# Designing a minibinder for a Solirubrobacter PRC-barrel domain protein

Our target is a PRC-barrel domain protein from Solirubrobacter.

Target sequence: MRKRWSRWSVLGQQVSDGTGVPIGEVVDTYPFDGGDVEMVIVRLDRTFGGKRMLAVEDLWIDGFSLRTPFARWQVEDSPALTDGRHSAEDPYRARSHWRFEEPATALYAAA

Starting binder: MTLEEVEQGARQARREASRRIREMRSEEEAEALVRELFGEQRRELDEAAGDLSPEELKEGRLIIDILKNWSLNKVEFQFA

A model of the two together, with the target as the first chain:
């Protein structure tokens, strides 16, 4: 079954890493030209409520939450959104960052 | 077999899946490949379970599952 992610289905969802460590909450979305969600904007539980963009292709649904393969510190270290408003550069910076990022595991999280 | 080797194998399976699904035109074919590659990793882990503590075995299975789920999601979006 093909899944299309709509803004309605993701707003307010918790985001956790693959092991269930909480990261933050989806507070906004960034669409493809056709309106389906390309990226979610996550307000971090830590880091003074800073916001990060994650591509939905790198997320999956697990019950009522979204999971990322990346560790919380990797998400927290990703590019922050510019001054709380979406600029055209924000999704580009986020895509560039995540393109080469590999998930940390518990064995390599401190390295 | 060690937990580090389990993780290394799972990461290699993810990279192999990523490389091969780029060339595929069928979602069903790509999904089957991902399930095959990670199924092999799981079988190898289960065969070597005696070499690992219960915590290590649980962690190894989790690593394999995380990378499998990520790969399956990428297949889904490639063919959406």
């Amino acid at each position: 079954m093909r899944k299309r992610w709509s803004r309605w289905s993701v707003l307010g969802q918790q985001v956790s890493d693959g092991t269930g460590v909480p990261i933050g909450e989806v507070v906004d979305t960034y669409p493809f030209d056709g309106g389906d969600v390309e990226m979610v904007i996550v307000r971090l539980d830590r880091t003074f409520g800073g916001k990060r963009m994650l591509a939905v292709e790198d997320l999956w649904i697990d019950g009522f939450s979204l999971r990322t393969p990346f560790a919380r510190w990797q998400v927290e270290d990703s590019p922050a959104l510019t001054d709380g408003r979406h600029s055209a550069e924000d999704p580009y910076r986020a895509r560039s960052h995540w393109r080469f990022e590999e998930p940390a595991t518990a064995l390599y999280a401190a390295a | 077999m060690t937990l580090e080797e389990v993780e290394q194998g799972a990461r290699q399976a993810r990279r192999e899946a990523s490389r091969r699904i780029r060339e595929m035109r069928s979602e069903e074919e790509a999904e089957a490949l991902v399930r095959e590659l990670f199924g092999e990793q799981r079988r190898e882990l289960d065969e070597a379970a005696g070499d690992l503590s219960p915590e290590e075995l649980k962690e190894g299975r989790l690593i394999i599952d995380i990378l499998k789920n990520w790969s399956l999601n990428k297949v889904e979006f490639q063919f959406a």

Every structure and binding outcome here is a computational prediction, not a measurement.

## 1. L62->P

We begin on the binder's third helix, where L62 rests against target T19. For L62->P, the predicted result is binding on a par with the starting design, which remains our working design.

Proline only grazes T19, while binder F77 picks up target F32. The leucine contact apparently contributes little.

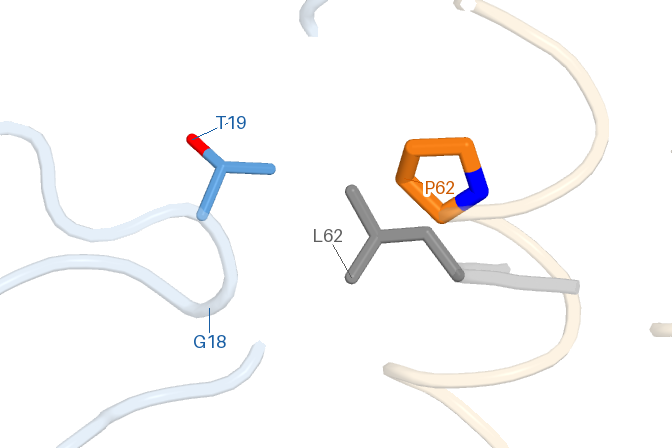
L62->P beside target G18 and T19, with the old side chain gray, the new one orange and target residues blue. These views use one predicted model apiece and draw its polar contacts as dashes; the description keeps to bonds found in a majority of the models.

## 2. L67->F

Further along that helix, binder L67 just brushes target P103. Given L67->F, the variant is expected to surpass the working design in binding, so we keep it.

Phenylalanine makes no consistent target contact here, leaving the gain unexplained. Perhaps its larger ring improves the binder's own packing.

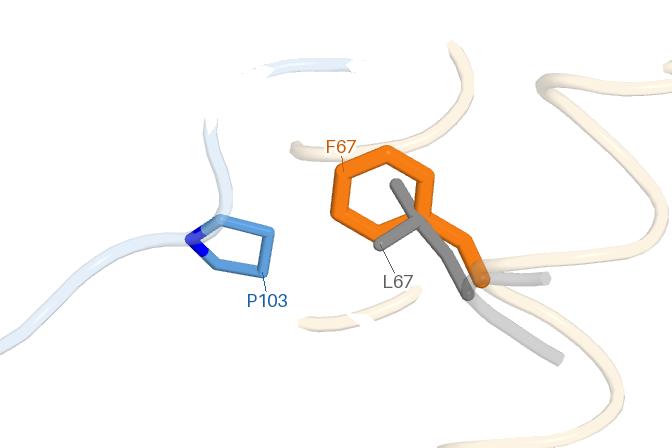
L67->F near target P103.

## 3. F77->N

Near the end of helix 3, binder F77 lies against target E57. With F77->N, the binding outlook is strongly negative, and phenylalanine stays.

The complex cannot be modelled with confidence. A polar amide may be a poor substitute for a nonpolar surface here.

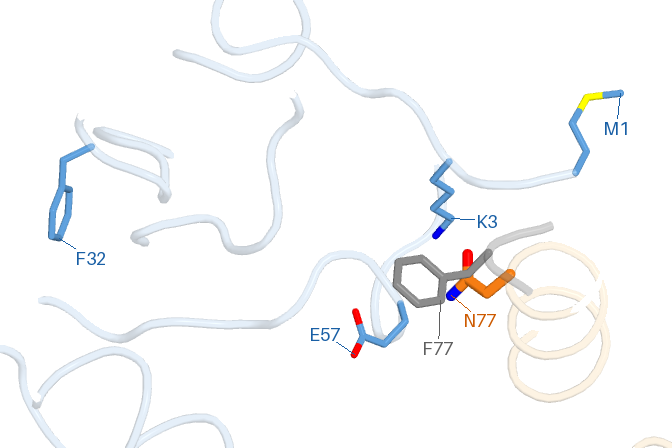
F77->N with target M1, K3, F32 and E57.

## 4. R11->M/N69->L/E76->M

Binder R11, on helix 1, forms a salt bridge with target E102 and a hydrogen bond to the P103 backbone. On helix 3, N69 meets target W60, and E76 skims target M1 and K3. Together, these mutations give a predicted loss in binding, and we leave them behind.

The binder's M11 lies against E102 and P103, L69 against W60, and M76 against K3. Losing arginine's polar bonds is a plausible cost, but we cannot separate the three effects.

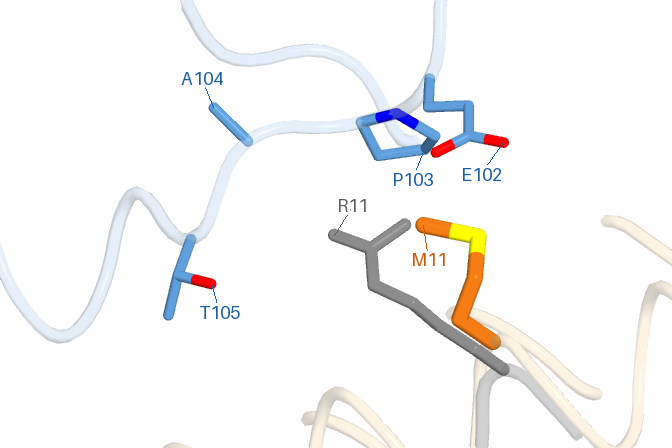
R11->M with target E102, P103, A104 and T105.

## 5. N69->D

Now we change only binder N69, the neighbor of target W60. Given N69->D, the variant is expected to bind less well than the working design, which stands.

No reliable bound structure emerges. Aspartate keeps the size but adds a charge, which may be unwelcome beside an aromatic ring and near the target's acidic E57 and D58.

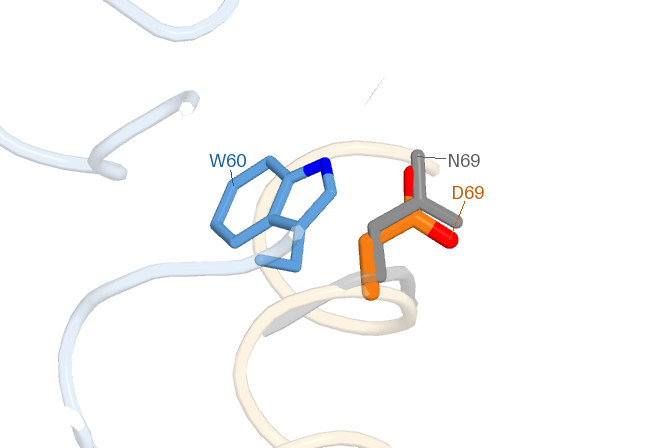
N69->D beside target W60.

## 6. E59->Q/E76->D/F77->V

All three positions are on helix 3: E59 contacts target L107, E76 lightly touches target M1 and K3, and F77 sits on target E57. The binding outlook is strongly positive, and all three mutations join the working design.

The new contacts are faint: Q59 with target Y108, A109 and A111, D76 with target R2 and R4, and V77 with target W5, V56 and E57. Binder W70 gains a hydrogen bond to the E57 backbone as binder N73 loses one, and binder K74 loses its salt bridge to target D58. A smaller residue at 77 may let the helix settle differently, though no single mutation can claim the credit.

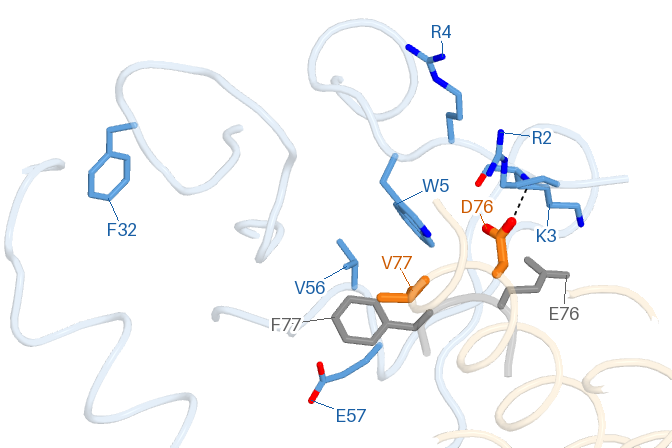
F77->V and E76->D with target R2, K3, R4, W5, F32, V56 and E57.

## 7. V77->W

Binder V77 only skims target W5, V56 and E57. For V77->W, the prediction is a large loss in binding, so we retain valine.

Tryptophan presses against target F32, V56 and E57, and binder N73 and K74 gain bonds to E57. But binder W70 loses its hydrogen bond to the E57 backbone and its packing with target D58 and W60. The bulky ring seems to buy contacts at the helix end by unseating the middle.

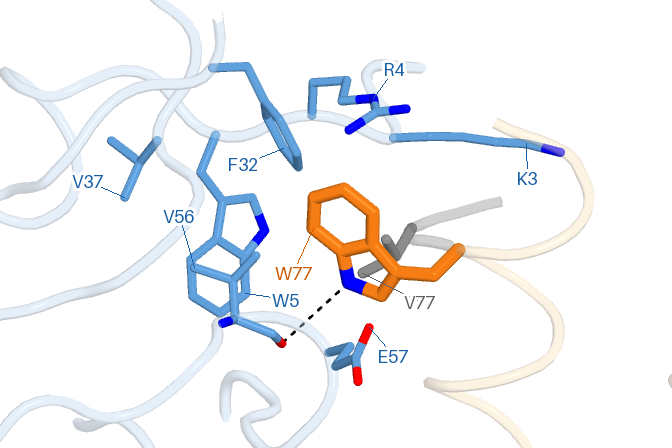
V77->W with target residues including W5, F32, V56 and E57.

## 8. E7->Q/E27->V/I63->V

Here we touch all three binder helices. E7 packs and hydrogen-bonds with target T105, E27 grazes target R2, and I63 has no regular partner. The variant is expected to match the working design in binding, and we do not adopt it.

Q7 keeps the hydrogen bond, suggesting that this bond needs no charge. V27 makes no lasting contact, V63 brushes target L107, and binder R11 loses its bond to the target's P103 backbone.

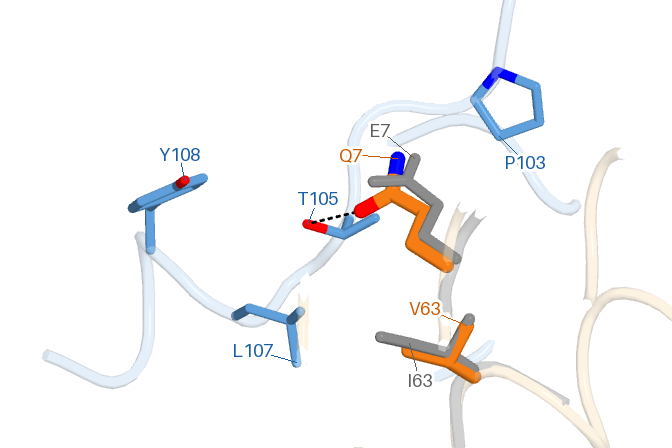
E7->Q and I63->V with target P103, T105, L107 and Y108.

## 9. N73->Y

Binder N73, on helix 3, hydrogen-bonds to the backbone of target V56 and L59 and nestles against L59 and W60. With N73->Y, the binding outlook is sharply negative, so asparagine stays.

We get no trustworthy docked arrangement. A compact amide can both donate and accept hydrogen bonds at short reach, and tyrosine is probably too large to do that job.

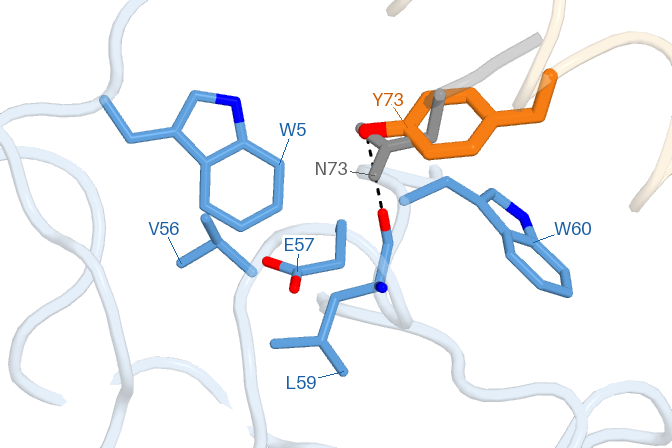
N73->Y with target W5, V56, E57, L59 and W60.

## 10. Q59->M

Binder Q59 lightly touches target Y108, A109 and A111. For Q59->M, we predict parity in binding, and the working design is unchanged.

Methionine finds no stable partner, so those glancing contacts appear dispensable.

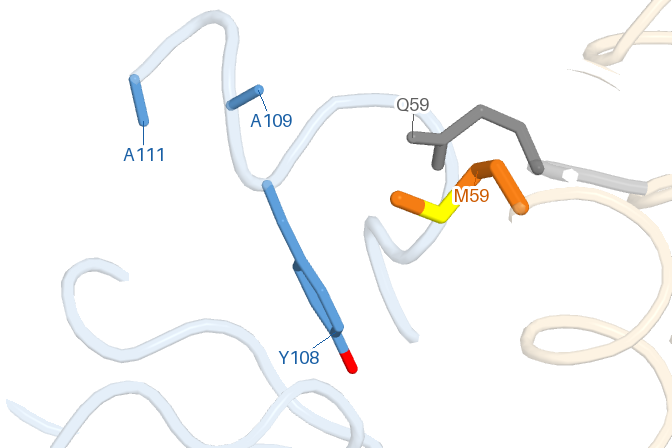
Q59->M near target Y108, A109 and A111.

## 11. R15->I/L62->M/N69->D

Binder R15, on helix 1, forms a salt bridge with target E102, while L62 meets target T19 and N69 meets target W60. Given these mutations, binding is expected to fall short of the working design, and we discard them.

M62 and D69 keep their partners, but I15 loses the salt bridge and binder R11 its bond to the P103 backbone. N69->D was already unfavorable alone, so we cannot simply blame the missing bridge.

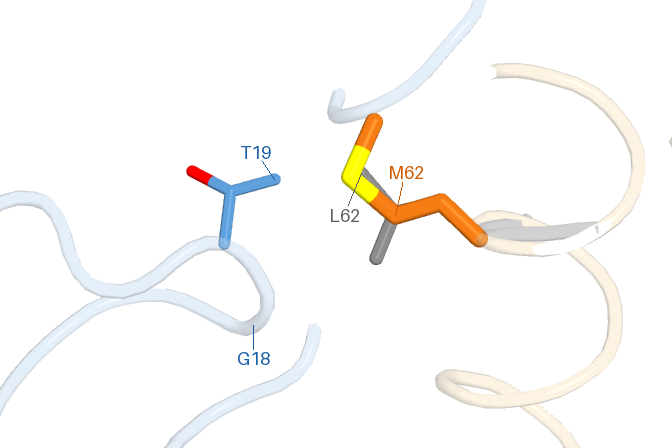
L62->M beside target G18 and T19.

## 12. L62->R/I66->V/F79->V

Binder L62 contacts target T19, I66 fits among target G18, W60, P69 and Y108, and F79 grazes target R2. The binding outlook for this trio is strongly negative, and none is kept.

The binder has no dependable predicted placement. Shortening I66 could loosen a well-packed spot, though the other mutations may contribute.

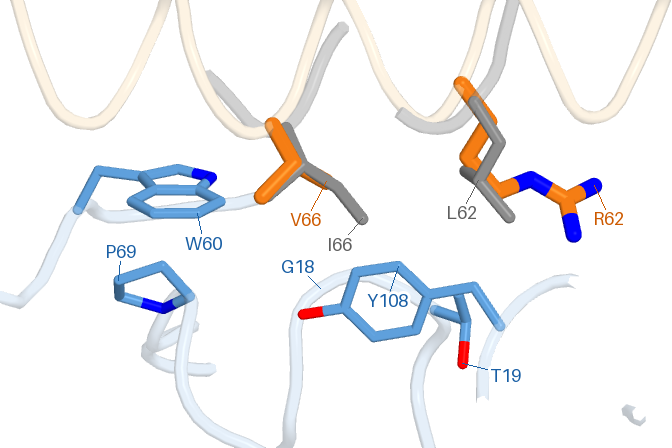
I66->V and L62->R with target G18, T19, W60, P69 and Y108.

## 13. Q59->R/D76->E/V77->F

Binder Q59 skims target Y108, A109 and A111; D76 skims target R2 and R4; and V77 skims target W5, V56 and E57. The predicted result is a large loss in binding, so the working design stands.

R59 still touches only lightly. E76 gains a salt bridge to target K3, F77 covers target F32, V56 and E57, and binder N73 and K74 add polar bonds. Yet binder W70 again loses its bond to the E57 backbone. This echoes design 7 and points to bulk at 77, without isolating it.

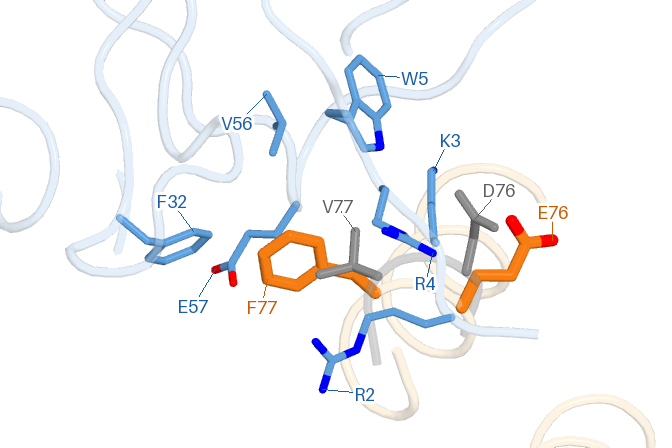
V77->F and D76->E with target residues including K3, F32, V56 and E57.

## 14. A10->V

Binder A10, on helix 1, has no consistent target contact. Given A10->V, the variant is expected to outdo the working design in binding, and we carry it forward.

Valine has no regular target partner either. However, binder R11 gains a hydrogen bond to target T105, and binder Q59 and V77 settle against target A109 and E57, respectively, while binder R15 loses its bridge to target E102. The effect looks indirect, perhaps through packing between the binder's helices.

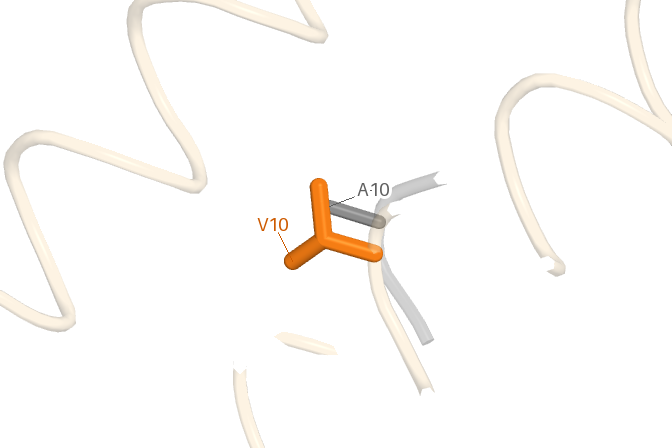
A10->V, with no target residue close enough to be drawn.

## 15. D76->Q

Binder D76 now has no persistent target contact. With D76->Q, the binding outlook is negative, and we keep aspartate.

Glutamine brushes target K3 and binder K74 meets target E57, but binder Q59 slips off target A109. A negative charge may help near the target's basic N-terminus, although the contacts do not establish that.

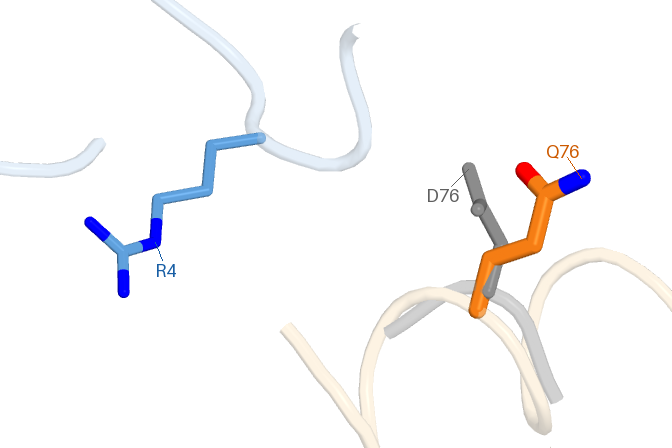
D76->Q near target R4.

## 16. R11->I/L62->Y/N69->Y

Binder R11 bonds with target E102, P103 and T105, L62 rests on target T19, and N69 on target W60. We predict a large loss in binding for this combination and set it aside.

No convincing complex forms in the model. Isoleucine cannot make arginine's polar bonds, and the tyrosines may crowd the interface, but their shares are unknown.

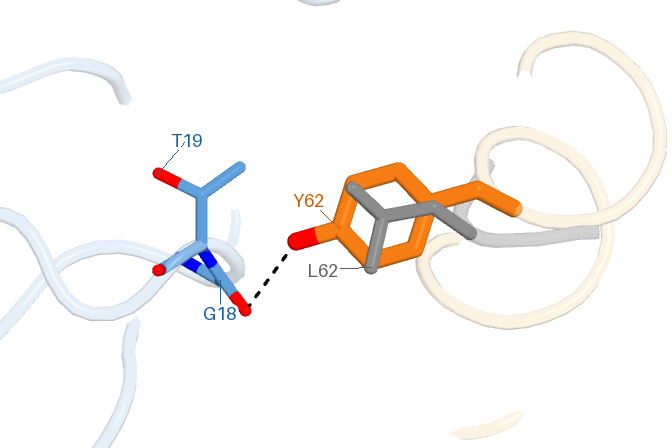
L62->Y beside target G18 and T19.

## 17. L62->M

We return to binder L62, against target T19. Given L62->M alone, the variant is expected to equal the working design in binding, so leucine stays.

Methionine, similarly nonpolar, preserves the contact. That suggests the loss in design 11 comes from its other mutations.

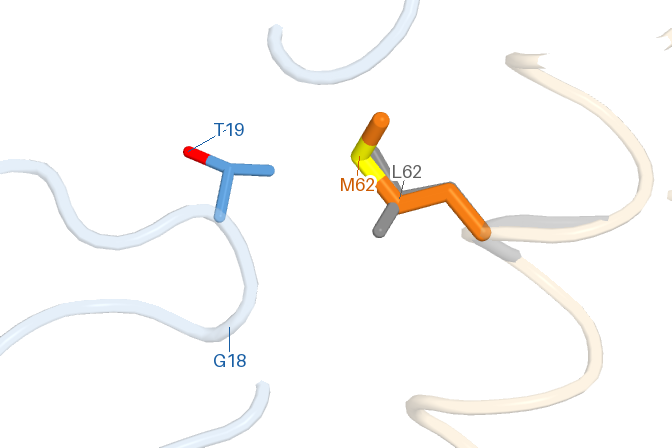
L62->M next to target G18 and T19.

## What this target wants

The best binder is design 14, carrying A10->V/E59->Q/L67->F/E76->D/F77->V and predicted to bind far better than the start.

Final sequence: MTLEEVEQGVRQARREASRRIREMRSEEEAEALVRELFGEQRRELDEAAGDLSPEELKQGRLIIDIFKNWSLNKVDVQFA

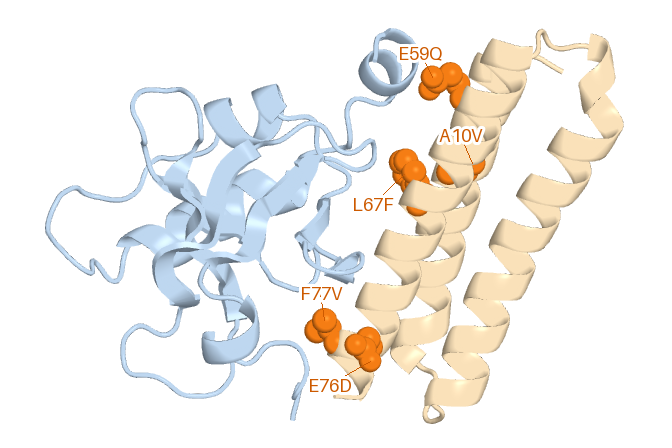
The final complex, with the target pale blue, the binder pale orange and side chains that differ from the start as orange spheres.

The predictions favor an interface carried by binder helix 3. W70 hydrogen-bonds to target D58 and the E57 backbone and packs against target W60, P69, F70 and P103. Around it, they favor a small amide at 73 for the target's backbone, neutral asparagine at 69, and probably a full-sized hydrophobic residue at 66. Position 77 does best with compact, nonpolar valine, and 76 with aspartate.

On helix 1, the models support arginine at 11 for target E102 and a hydrogen-bonding residue at 7 for target T105, though neither is tested alone. They also favor V10 and F67, which in the final model lies against target P103 and T105. Positions 59 and 62 tolerate some variation.

The predictions argue against large rings at 73 or 77, asparagine at 77, aspartate at 69, and extra contacts gained at the expense of W70.